# Interface mutations in a minibinder against Methyltransferase type 11

The target was a bacterial Methyltransferase type 11, possibly a single domain of it.

Target sequence: MNSDLYDSKTAENYFSNPRKEMLVFLPEKCTRLLDVGCGGGDFGALVKAEKKAEVWGVDLSSRAIESAIGKLDHAILGEFSPATALPDNYFDVITFNDSLEHFPDPMPALQLCKAKLAPGGCIICSLPNVRYIDNVMHFLIDMDWKYQDAGILDYTHLRFFTKKSMERWFVDAGYKIESITGIKPHYWSGKKIFLLRLFFGKYVEDMKYLNYVVIAKL

Starting binder: GLYERFMDTQLRMLIAIEQMDPDGNNPEDDRRVIAVAEELLAVSKQMDAALGLDPDAPDDPADDSGTALQRLARHMTYASRIAIRRLEASQ

Computed backbone of the complex, before any changes:
């Protein structure tokens, strides 16, 4: 991630997103959590409140970390890399809440997590779904890939994922997939859902969800 | 050719469904989907015939025999009939 490009984002609340919908994916035992791409720390603050967990955060944005310092137990400005001052064999949970798509190569990050996870720990990763129906229709009908300031085609996204490619990245990195769950479903009427399933069945089921969440373990 | 029309009409069906109002209550949307479904039905029956299938065979949604293209053509025939029936009943 080019930190100057990422840090230049001026969108309202780009770095201030609590991601409350991700709490349901946390394991019952969650005592030490690392949030990679923690933004301003709002998610970590929710985790501290809900789980009484020790929460660490890493983010490239200096503006975000300035906010996160007051919310998290540890807020670290910089890349998620082997040089980052993180304890080994320590975290019950490592989260990537729509952050892994900003990595030019997600594989080193997934490999680094192996050293940082405690025994029995897991990764919880949410990613934008490039097959989301609005994006597929944009690609097919507008014949375009129009980068935006936010959303699936956010100009700071360096990697694009489908449900299948998300699974493949984790399996290739040596993880077992515990679950993969669609979230933020498109609103469709019963008639519209019926017709889509009638004609296209399995080929459109993954298009309903704006994001997928993977839970993966070693 | 026939194959290109078959693929084009399927894409047009996807577009027509996606363009329906979110609440599903616009009769003009239903009419557009019916019109595309009638066109897809005609093309998919021509595909059945070109692929050595009986275009007038009764629908059997459990039948998974044949090539991938044969299965797709049978499926589009079935789906088009169902869509026309259901949406015309609501007109």
């Amino acid at each position: 991630m080019n930190s100057d490009l990422y840090d230049s984002k001026t969108a309202e609340n780009y770095f201030s997103n609590p991601r409350k919908e991700m709490l349901v994916f946390l394991p019952e035992k969650c005592t030490r959590l690392l949030d990679v791409g923690c933004g301003g720390g709002d998610f970590g603050a929710l985790v501290k409140a809900e789980k009484k967990a020790e929460v660490w955060g890493v983010d490239l944005s200096s503006r975000a970390i300035e906010s996160a310092i007051g919310k998290l137990d540890h807020a670290i400005l910089g890349e998620f890399s082997p040089a980052t001052a993180l304890p080994d064999n320590y975290f019950d949970v490592i989260t990537f809440n729509d952050s892994l798509e900003h990595f030019p190569d997600p594989m080193p990050a997934l490999q680094l997590c192996k050293a940082k996870l405690a025994p029995g720990g897991c990764i919880i990763c949410s990613l934008p779904n490039v097959r989301y129906i609005d994006n597929v229709m944009h690609f097919l009908i507008d014949m375009d890939w129009k980068y935006q300031d936010a959303g699936i085609l956010d100009y700071t996204h360096l990697r694009f994922f489908t449900k299948k490619s998300m699974e493949r990245w984790f399996v290739d990195a040596g993880y077992k997939i515990e679950s993969i769950t669609g979230i933020k479903p498109h609103y469709w009427s019963g008639k519209k859902i019926f017709l889509l399933r009638l004609f296209f069945g399995k080929y459109v089921e993954d298009m309903k969800y704006l994001n997928y969440v993977v839970i993966a373990k070693l | 050719g026939l194959y290109e029309r078959f693929m084009d009409t399927q894409l047009r069906m996807l577009i027509a469904i996606e363009q329906m109002d979110p609440d599903g209550n616009n009769p003009e949307d239903d009419r557009r989907v019916i019109a595309v479904a009638e066109e897809l039905l005609a093309v998919s029956k021509q595909m059945d015939a070109a692929l050595g299938l009986d275009p007038d065979a009764p629908d059997d949604p459990a039948d998974d025999s044949g090539t991938a293209l044969q299965r797709l053509a049978r499926h589009m025939t079935y789906a088009s009939r169902i869509a026309i029936r259901r949406l015309e009943a609501s007109q």

All structures and effects were computed rather than measured, with each effect derived by comparing predicted interfaces.

## The first helix, its adjoining loop and the third helix

Against the starting design, the first incumbent, the Pro22Arg variant tied on predicted affinity. Pro22, in the binder's loop after helix 1, had rested against target Tyr187 and formed a backbone-to-backbone hydrogen bond with target Ser189. Arginine kept the tyrosine contact but lost the bond, apparently at little net cost. The mutation was not kept.

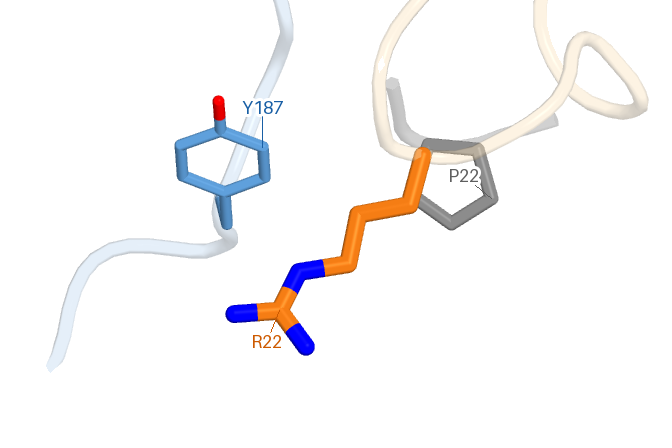
Pro22Arg beside target Tyr187, with the old side chain in gray, the new one in orange and the target in blue. Only one of the repeated predictions is pictured each time, with dashes for its possible hydrogen bonds; some don't hold up in repeat predictions, and the text doesn't count them.

The variant combining Met13Leu, Glu18Phe and Met20Glu underperformed the incumbent in modelled binding and was discarded. In helix 1, Leu13 reached target Phe199 but no longer Phe200, while Phe18 added contact with target Ile133. In the loop, Glu20 made a backbone hydrogen bond to target Lys192 but gave up methionine's packing against Lys191 and Leu195, and binder Pro22 lost its contacts. Placing a charge where a nonpolar side chain had packed may have been costly, although no mutation was tested separately.

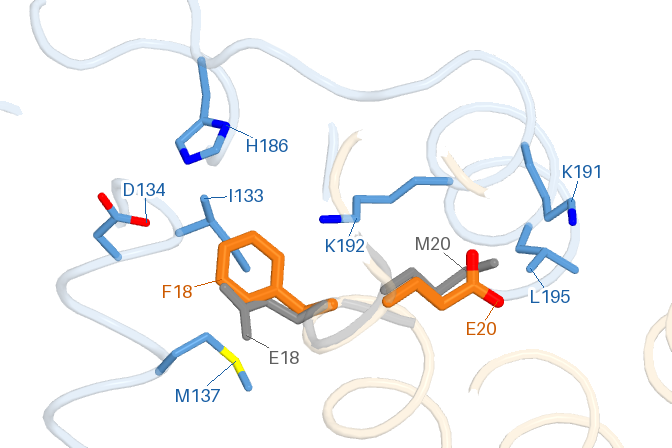
Glu18Phe and Met20Glu, with target residues including Ile133, Met137, Lys191, Lys192 and Leu195.

When Met13Leu, His75Arg and Tyr78Arg were applied to the binder, predicted binding stayed flat, and the incumbent remained. Leu13 again lost target Phe200. In helix 3, His75 had hydrogen-bonded to the backbone of target Leu198 and Phe199, whereas arginine only grazed that stretch. Binder position 78 scarcely reached target Leu198 with either side chain. The tie suggested that the histidine's bonds were dispensable and that Met13Leu alone was unlikely to explain the preceding loss.

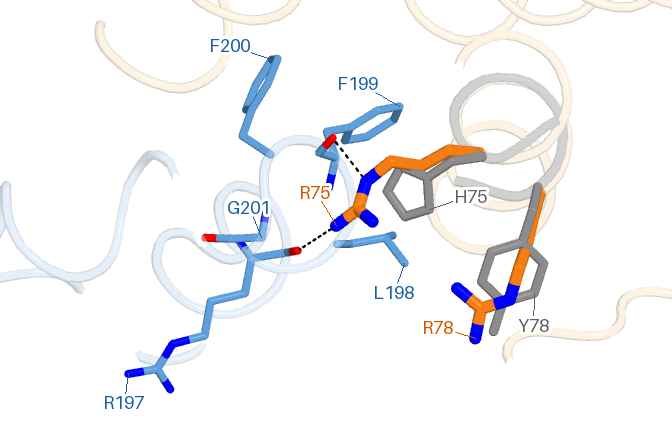
His75Arg and Tyr78Arg near the target segment from Arg197 to Gly201.

Once Glu18Tyr was introduced in helix 1, the modelled interaction strengthened. Glutamate had touched target Met137 while holding its negative charge close to target Asp134. Tyrosine removed that like-charge pairing, hydrogen-bonded to Asp134, and packed against it and target Ile133, Met137 and Ile141. The backbone hydrogen bond to target Lys192 survived. Tyrosine probably suited this mixed patch because its ring could cover nonpolar side chains while its hydroxyl partnered the carboxylate. This variant became the incumbent.

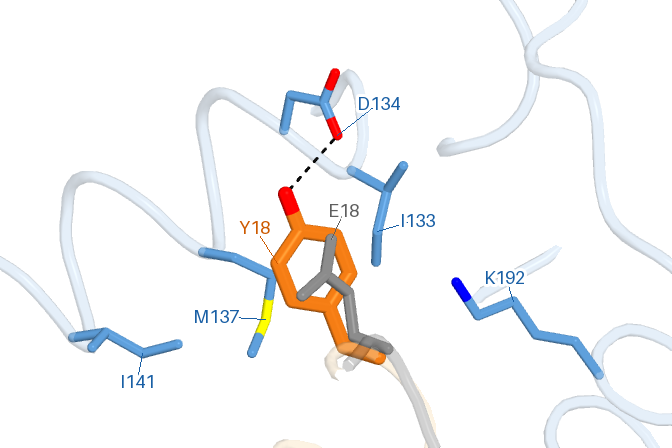
Glu18Tyr with target Ile133, Asp134, Met137, Ile141 and Lys192.

## Helical contacts with target Met137 and the Leu198 to Phe200 segment

Against the new incumbent, the Ala79Ile variant tied on computed affinity and was not adopted. Like alanine, isoleucine at this helix 3 position lay against target Leu198 and Phe199, but binder His75 lost its hydrogen bonds to their backbone. The site accepted a larger hydrophobic group, and any benefit may have been offset by the lost bonds.

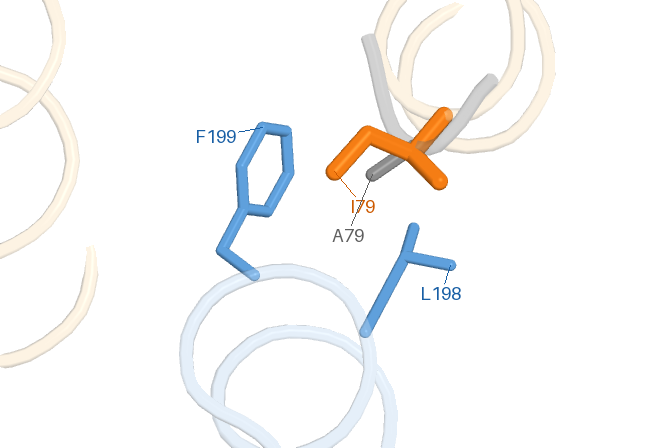
Ala79Ile beside target Leu198 and Phe199.

The Leu14Met variant's predicted binding paralleled that of the incumbent, which was retained. Both side chains projected from helix 1 onto target Met137 and Phe200, consistent with an even exchange between nonpolar residues of similar size.

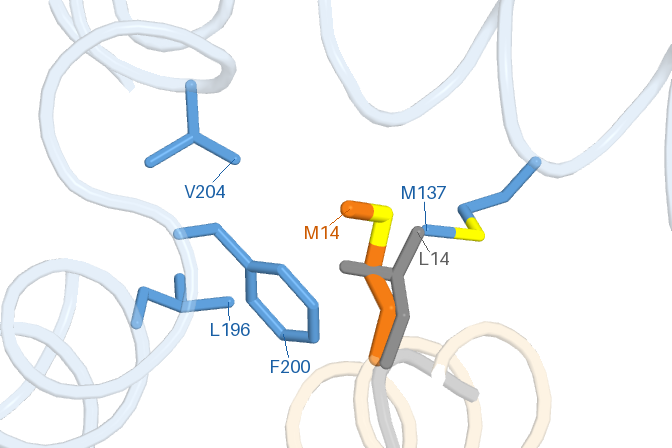
Leu14Met with target Met137, Leu196, Phe200 and Val204.

With Met13Phe, Tyr18Asn and Asp23Ser applied, expected binding went down, and the variant was dropped. Asn18 retained target Met137 and the backbone bond to Lys192, but lost Ile133, Ile141 and all contact with Asp134. Phe13 met target Phe199 without Phe200, while Phe199 lost binder Ile17, Leu40 and Ala79 and gained Leu14. Loop position 23 stayed at the margin of target Ser189. Asparagine was plausibly too short to replace tyrosine, though the bulky Phe13 may also have disturbed the packing.

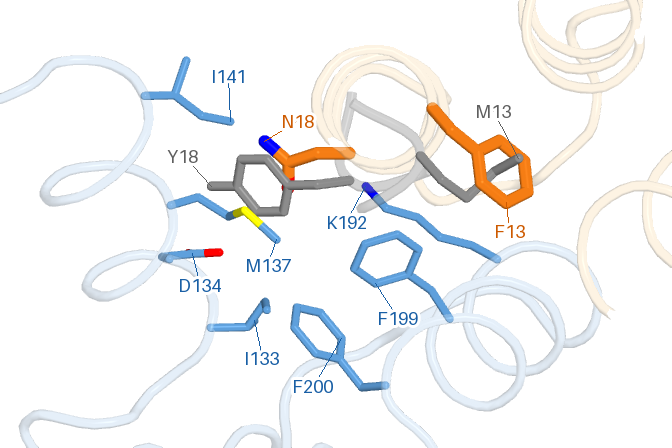
Tyr18Asn and Met13Phe, with target residues including Asp134, Met137, Phe199 and Phe200.

After Ile15Leu, Asp23Leu and Ala83Ser were introduced, the predicted interaction persisted essentially unaltered, and none was kept. Leu15 in helix 1 preserved contact with target Met137 and Ile141, Leu23 only brushed target Ser189, and Ser83 in helix 3 still met target Phe199. Elsewhere, binder Asp30 gained packing with target Lys191 and binder Ile82 lost target Phe194. Similar side-chain sizes at 15 and 83, and the peripheral location of 23, probably explained the tolerance.

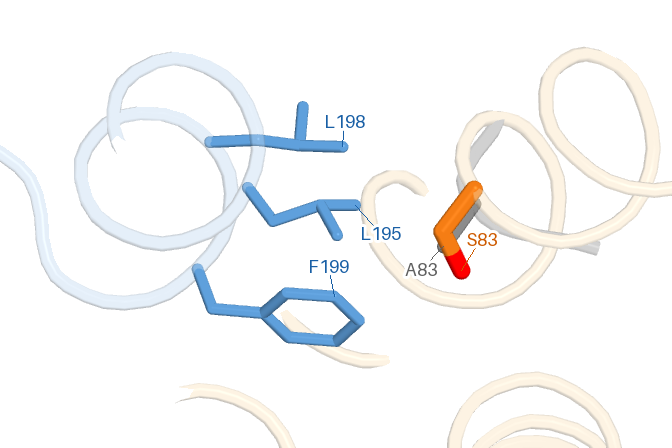
Ala83Ser with target Leu195, Leu198 and Phe199.

Against the incumbent, the variant carrying Met13Ile, Tyr18Phe and Arg86Ala lost on predicted affinity and was set aside. Ile13 maintained contact with target Phe199 and Phe200. Phe18, lacking the hydroxyl, lost the hydrogen bond to target Asp134 and the packing against Asp134 and Ile141. In helix 3, Ala86 hardly reached target Phe194, which arginine had covered, and binder Ile82 lost that contact too. The missing hydroxyl, the reduced coverage of Phe194, or both could have been responsible.

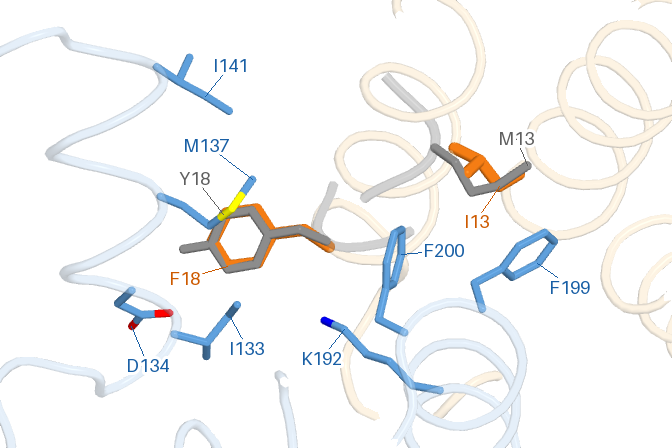
Tyr18Phe and Met13Ile, with target residues including Asp134, Ile141, Phe199 and Phe200.

## The periphery and the face of the third helix

Modelled binding of the Met47Leu, Ala50Glu and Ala68Pro variant matched the incumbent's, and the mutations were not carried forward. Binder positions 47 and 50 in helix 2 and 68 in helix 3 made no consistent target contact before or after, which probably explained why even a new charge and a proline had little effect.

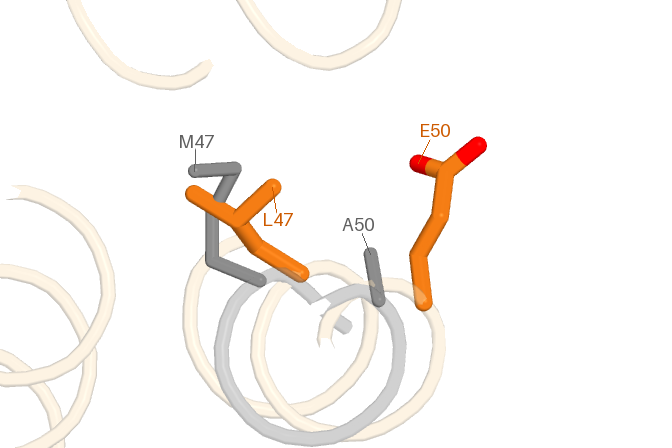
Met47Leu and Ala50Glu, with no target residue near enough to be drawn.

When Gln10Met, Met76Val and Ala79Val were applied, computed binding stayed level, leaving the incumbent in place. Met10 in helix 1 settled against target Phe200, which glutamine had only skimmed, and Val79 kept alanine's contacts with target Leu198 and Phe199. The shorter Val76 no longer reached target Phe199, binder Ile17 also lost it, and the binder's His75 hydrogen bonds disappeared. Gains and losses may have cancelled.

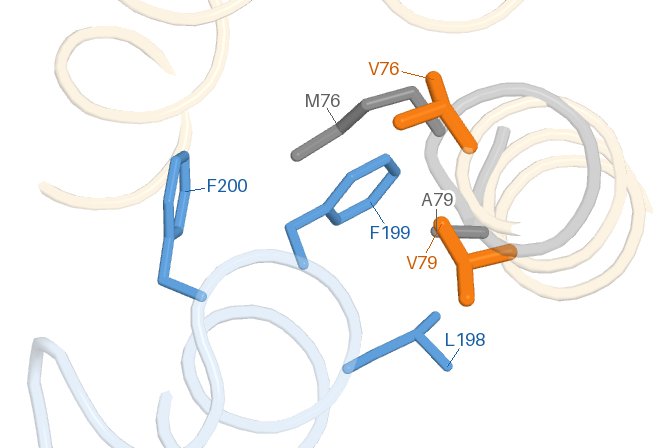
Ala79Val and Met76Val near target Leu198, Phe199 and Phe200.

Once Ile82Trp was introduced in helix 3, the modelled interaction remained much the same. Isoleucine had touched target Phe194 and Leu198. Tryptophan kept only Leu198, against which binder Tyr78 now also packed. The larger ring seemed to redistribute contact without improving it, and it was not retained.

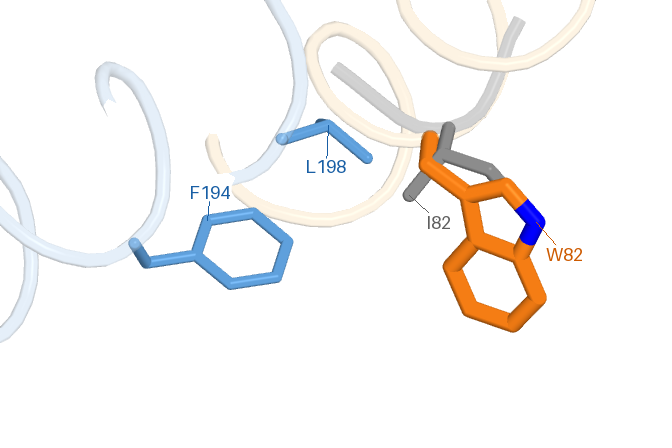
Ile82Trp beside target Phe194 and Leu198.

The Arg86Tyr variant tied with the incumbent on predicted affinity and was likewise left out. Tyrosine preserved arginine's packing against target Phe194 and added contact with target Lys191. This suggested that a positive charge was unnecessary here when another large side chain supplied the packing surface.

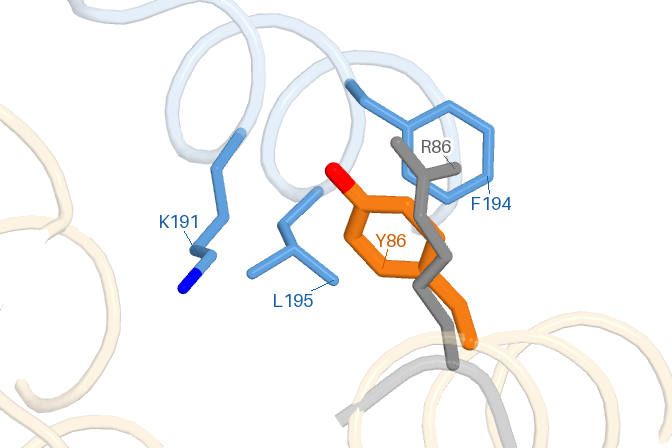
Arg86Tyr with target Lys191, Phe194 and Leu195.

## Contacts along the target helix from Lys191 to Phe200

The variant combining Met13Ile, Leu14Met and Ala79Ile outperformed the incumbent in predicted binding and replaced it. Ile13 kept target Phe199 but lost Phe200, Met14 kept target Phe200 but lost Met137, and Ile79 stayed against target Leu198 and Phe199. Binder Leu40 lost its Phe199 contact, and binder His75 its hydrogen bonds. The gains lay elsewhere in the binder: Pro22 added a backbone hydrogen bond to target Ser189, Arg86 packed against target Lys191, and Ser90 hydrogen-bonded to that lysine.

Contacts at the mutated positions therefore did not explain the improvement, which may have reflected a small shift in how the binder sat. Leu14Met and Ala79Ile had each tied alone, and Met13Ile had not been isolated, so the credit belonged to the combination.

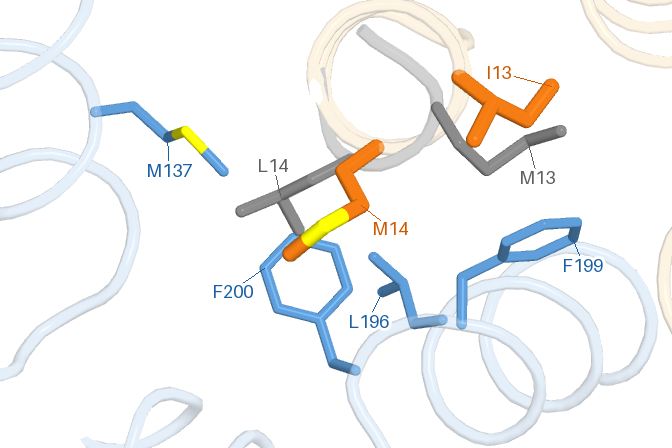
Leu14Met and Met13Ile with target Met137, Leu196, Phe199 and Phe200.

When Met20Asp, Asp30Gln and Ile82Asp were applied, predicted binding fell steeply, and the variant was rejected. In the incumbent, loop residue Met20 had packed against target Lys191, Lys192 and Leu195, Asp30 in helix 2 had formed a salt bridge with target Lys191, and Ile82 had covered target Phe194 and Leu198. The variant could not be placed reliably on the target, so its contacts were unknown. Putting carboxylates, which are costly to bury, at nonpolar contacts while neutralizing a salt-bridge partner was a plausible cause, but the effects could not be separated.

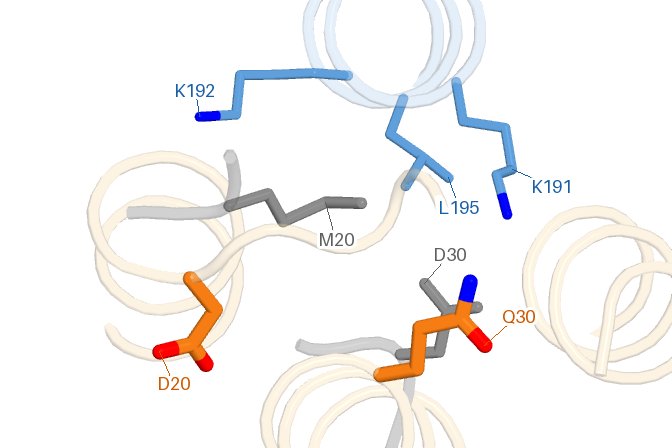
Met20Asp and Asp30Gln with target Lys191, Lys192 and Leu195.

## The complete interface

The best design carried Met13Ile, Leu14Met, Glu18Tyr and Ala79Ile. Its predicted binding was far better than that of the starting design, and its interface was modelled with confidence.

Final binder: GLYERFMDTQLRIMIAIYQMDPDGNNPEDDRRVIAVAEELLAVSKQMDAALGLDPDAPDDPADDSGTALQRLARHMTYISRIAIRRLEASQ

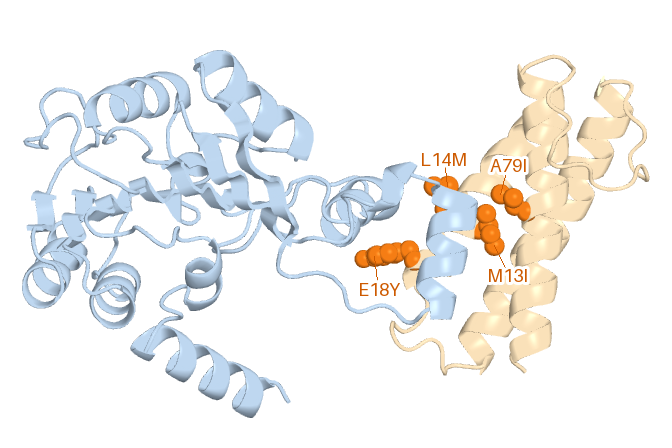
The final complex, with the target in pale blue, the binder in pale orange and side chains differing from the start as orange spheres.

The predictions favored nonpolar coverage of target Phe194, Leu195, Leu196, Leu198, Phe199 and Phe200, supplied mainly by binder Ile13, Met14, Ile17, Met20, Ile79, Ile82, Ala83 and Leu87. Single hydrophobic substitutions there were neutral, whereas Ile13, Met14 and Ile79 helped as a set. The clearest individual preference was for tyrosine at binder position 18, packing against target Ile133 and Met137 and hydrogen-bonding to Asp134, with binder Ile15 covering target Ile141 nearby. Around target Lys191, the favored design offered a salt bridge from Asp30, hydrogen bonds from Ser90 and the Gly24 backbone, and a large side chain at 86 that also reached target Phe194.

The predictions argued against a negative charge beside target Asp134. With less certainty, because the mutations came in groups, they also disfavored phenylalanine or asparagine at binder position 18, acidic residues at 20 and 82, alanine at 86, and removal of the Asp30 salt bridge.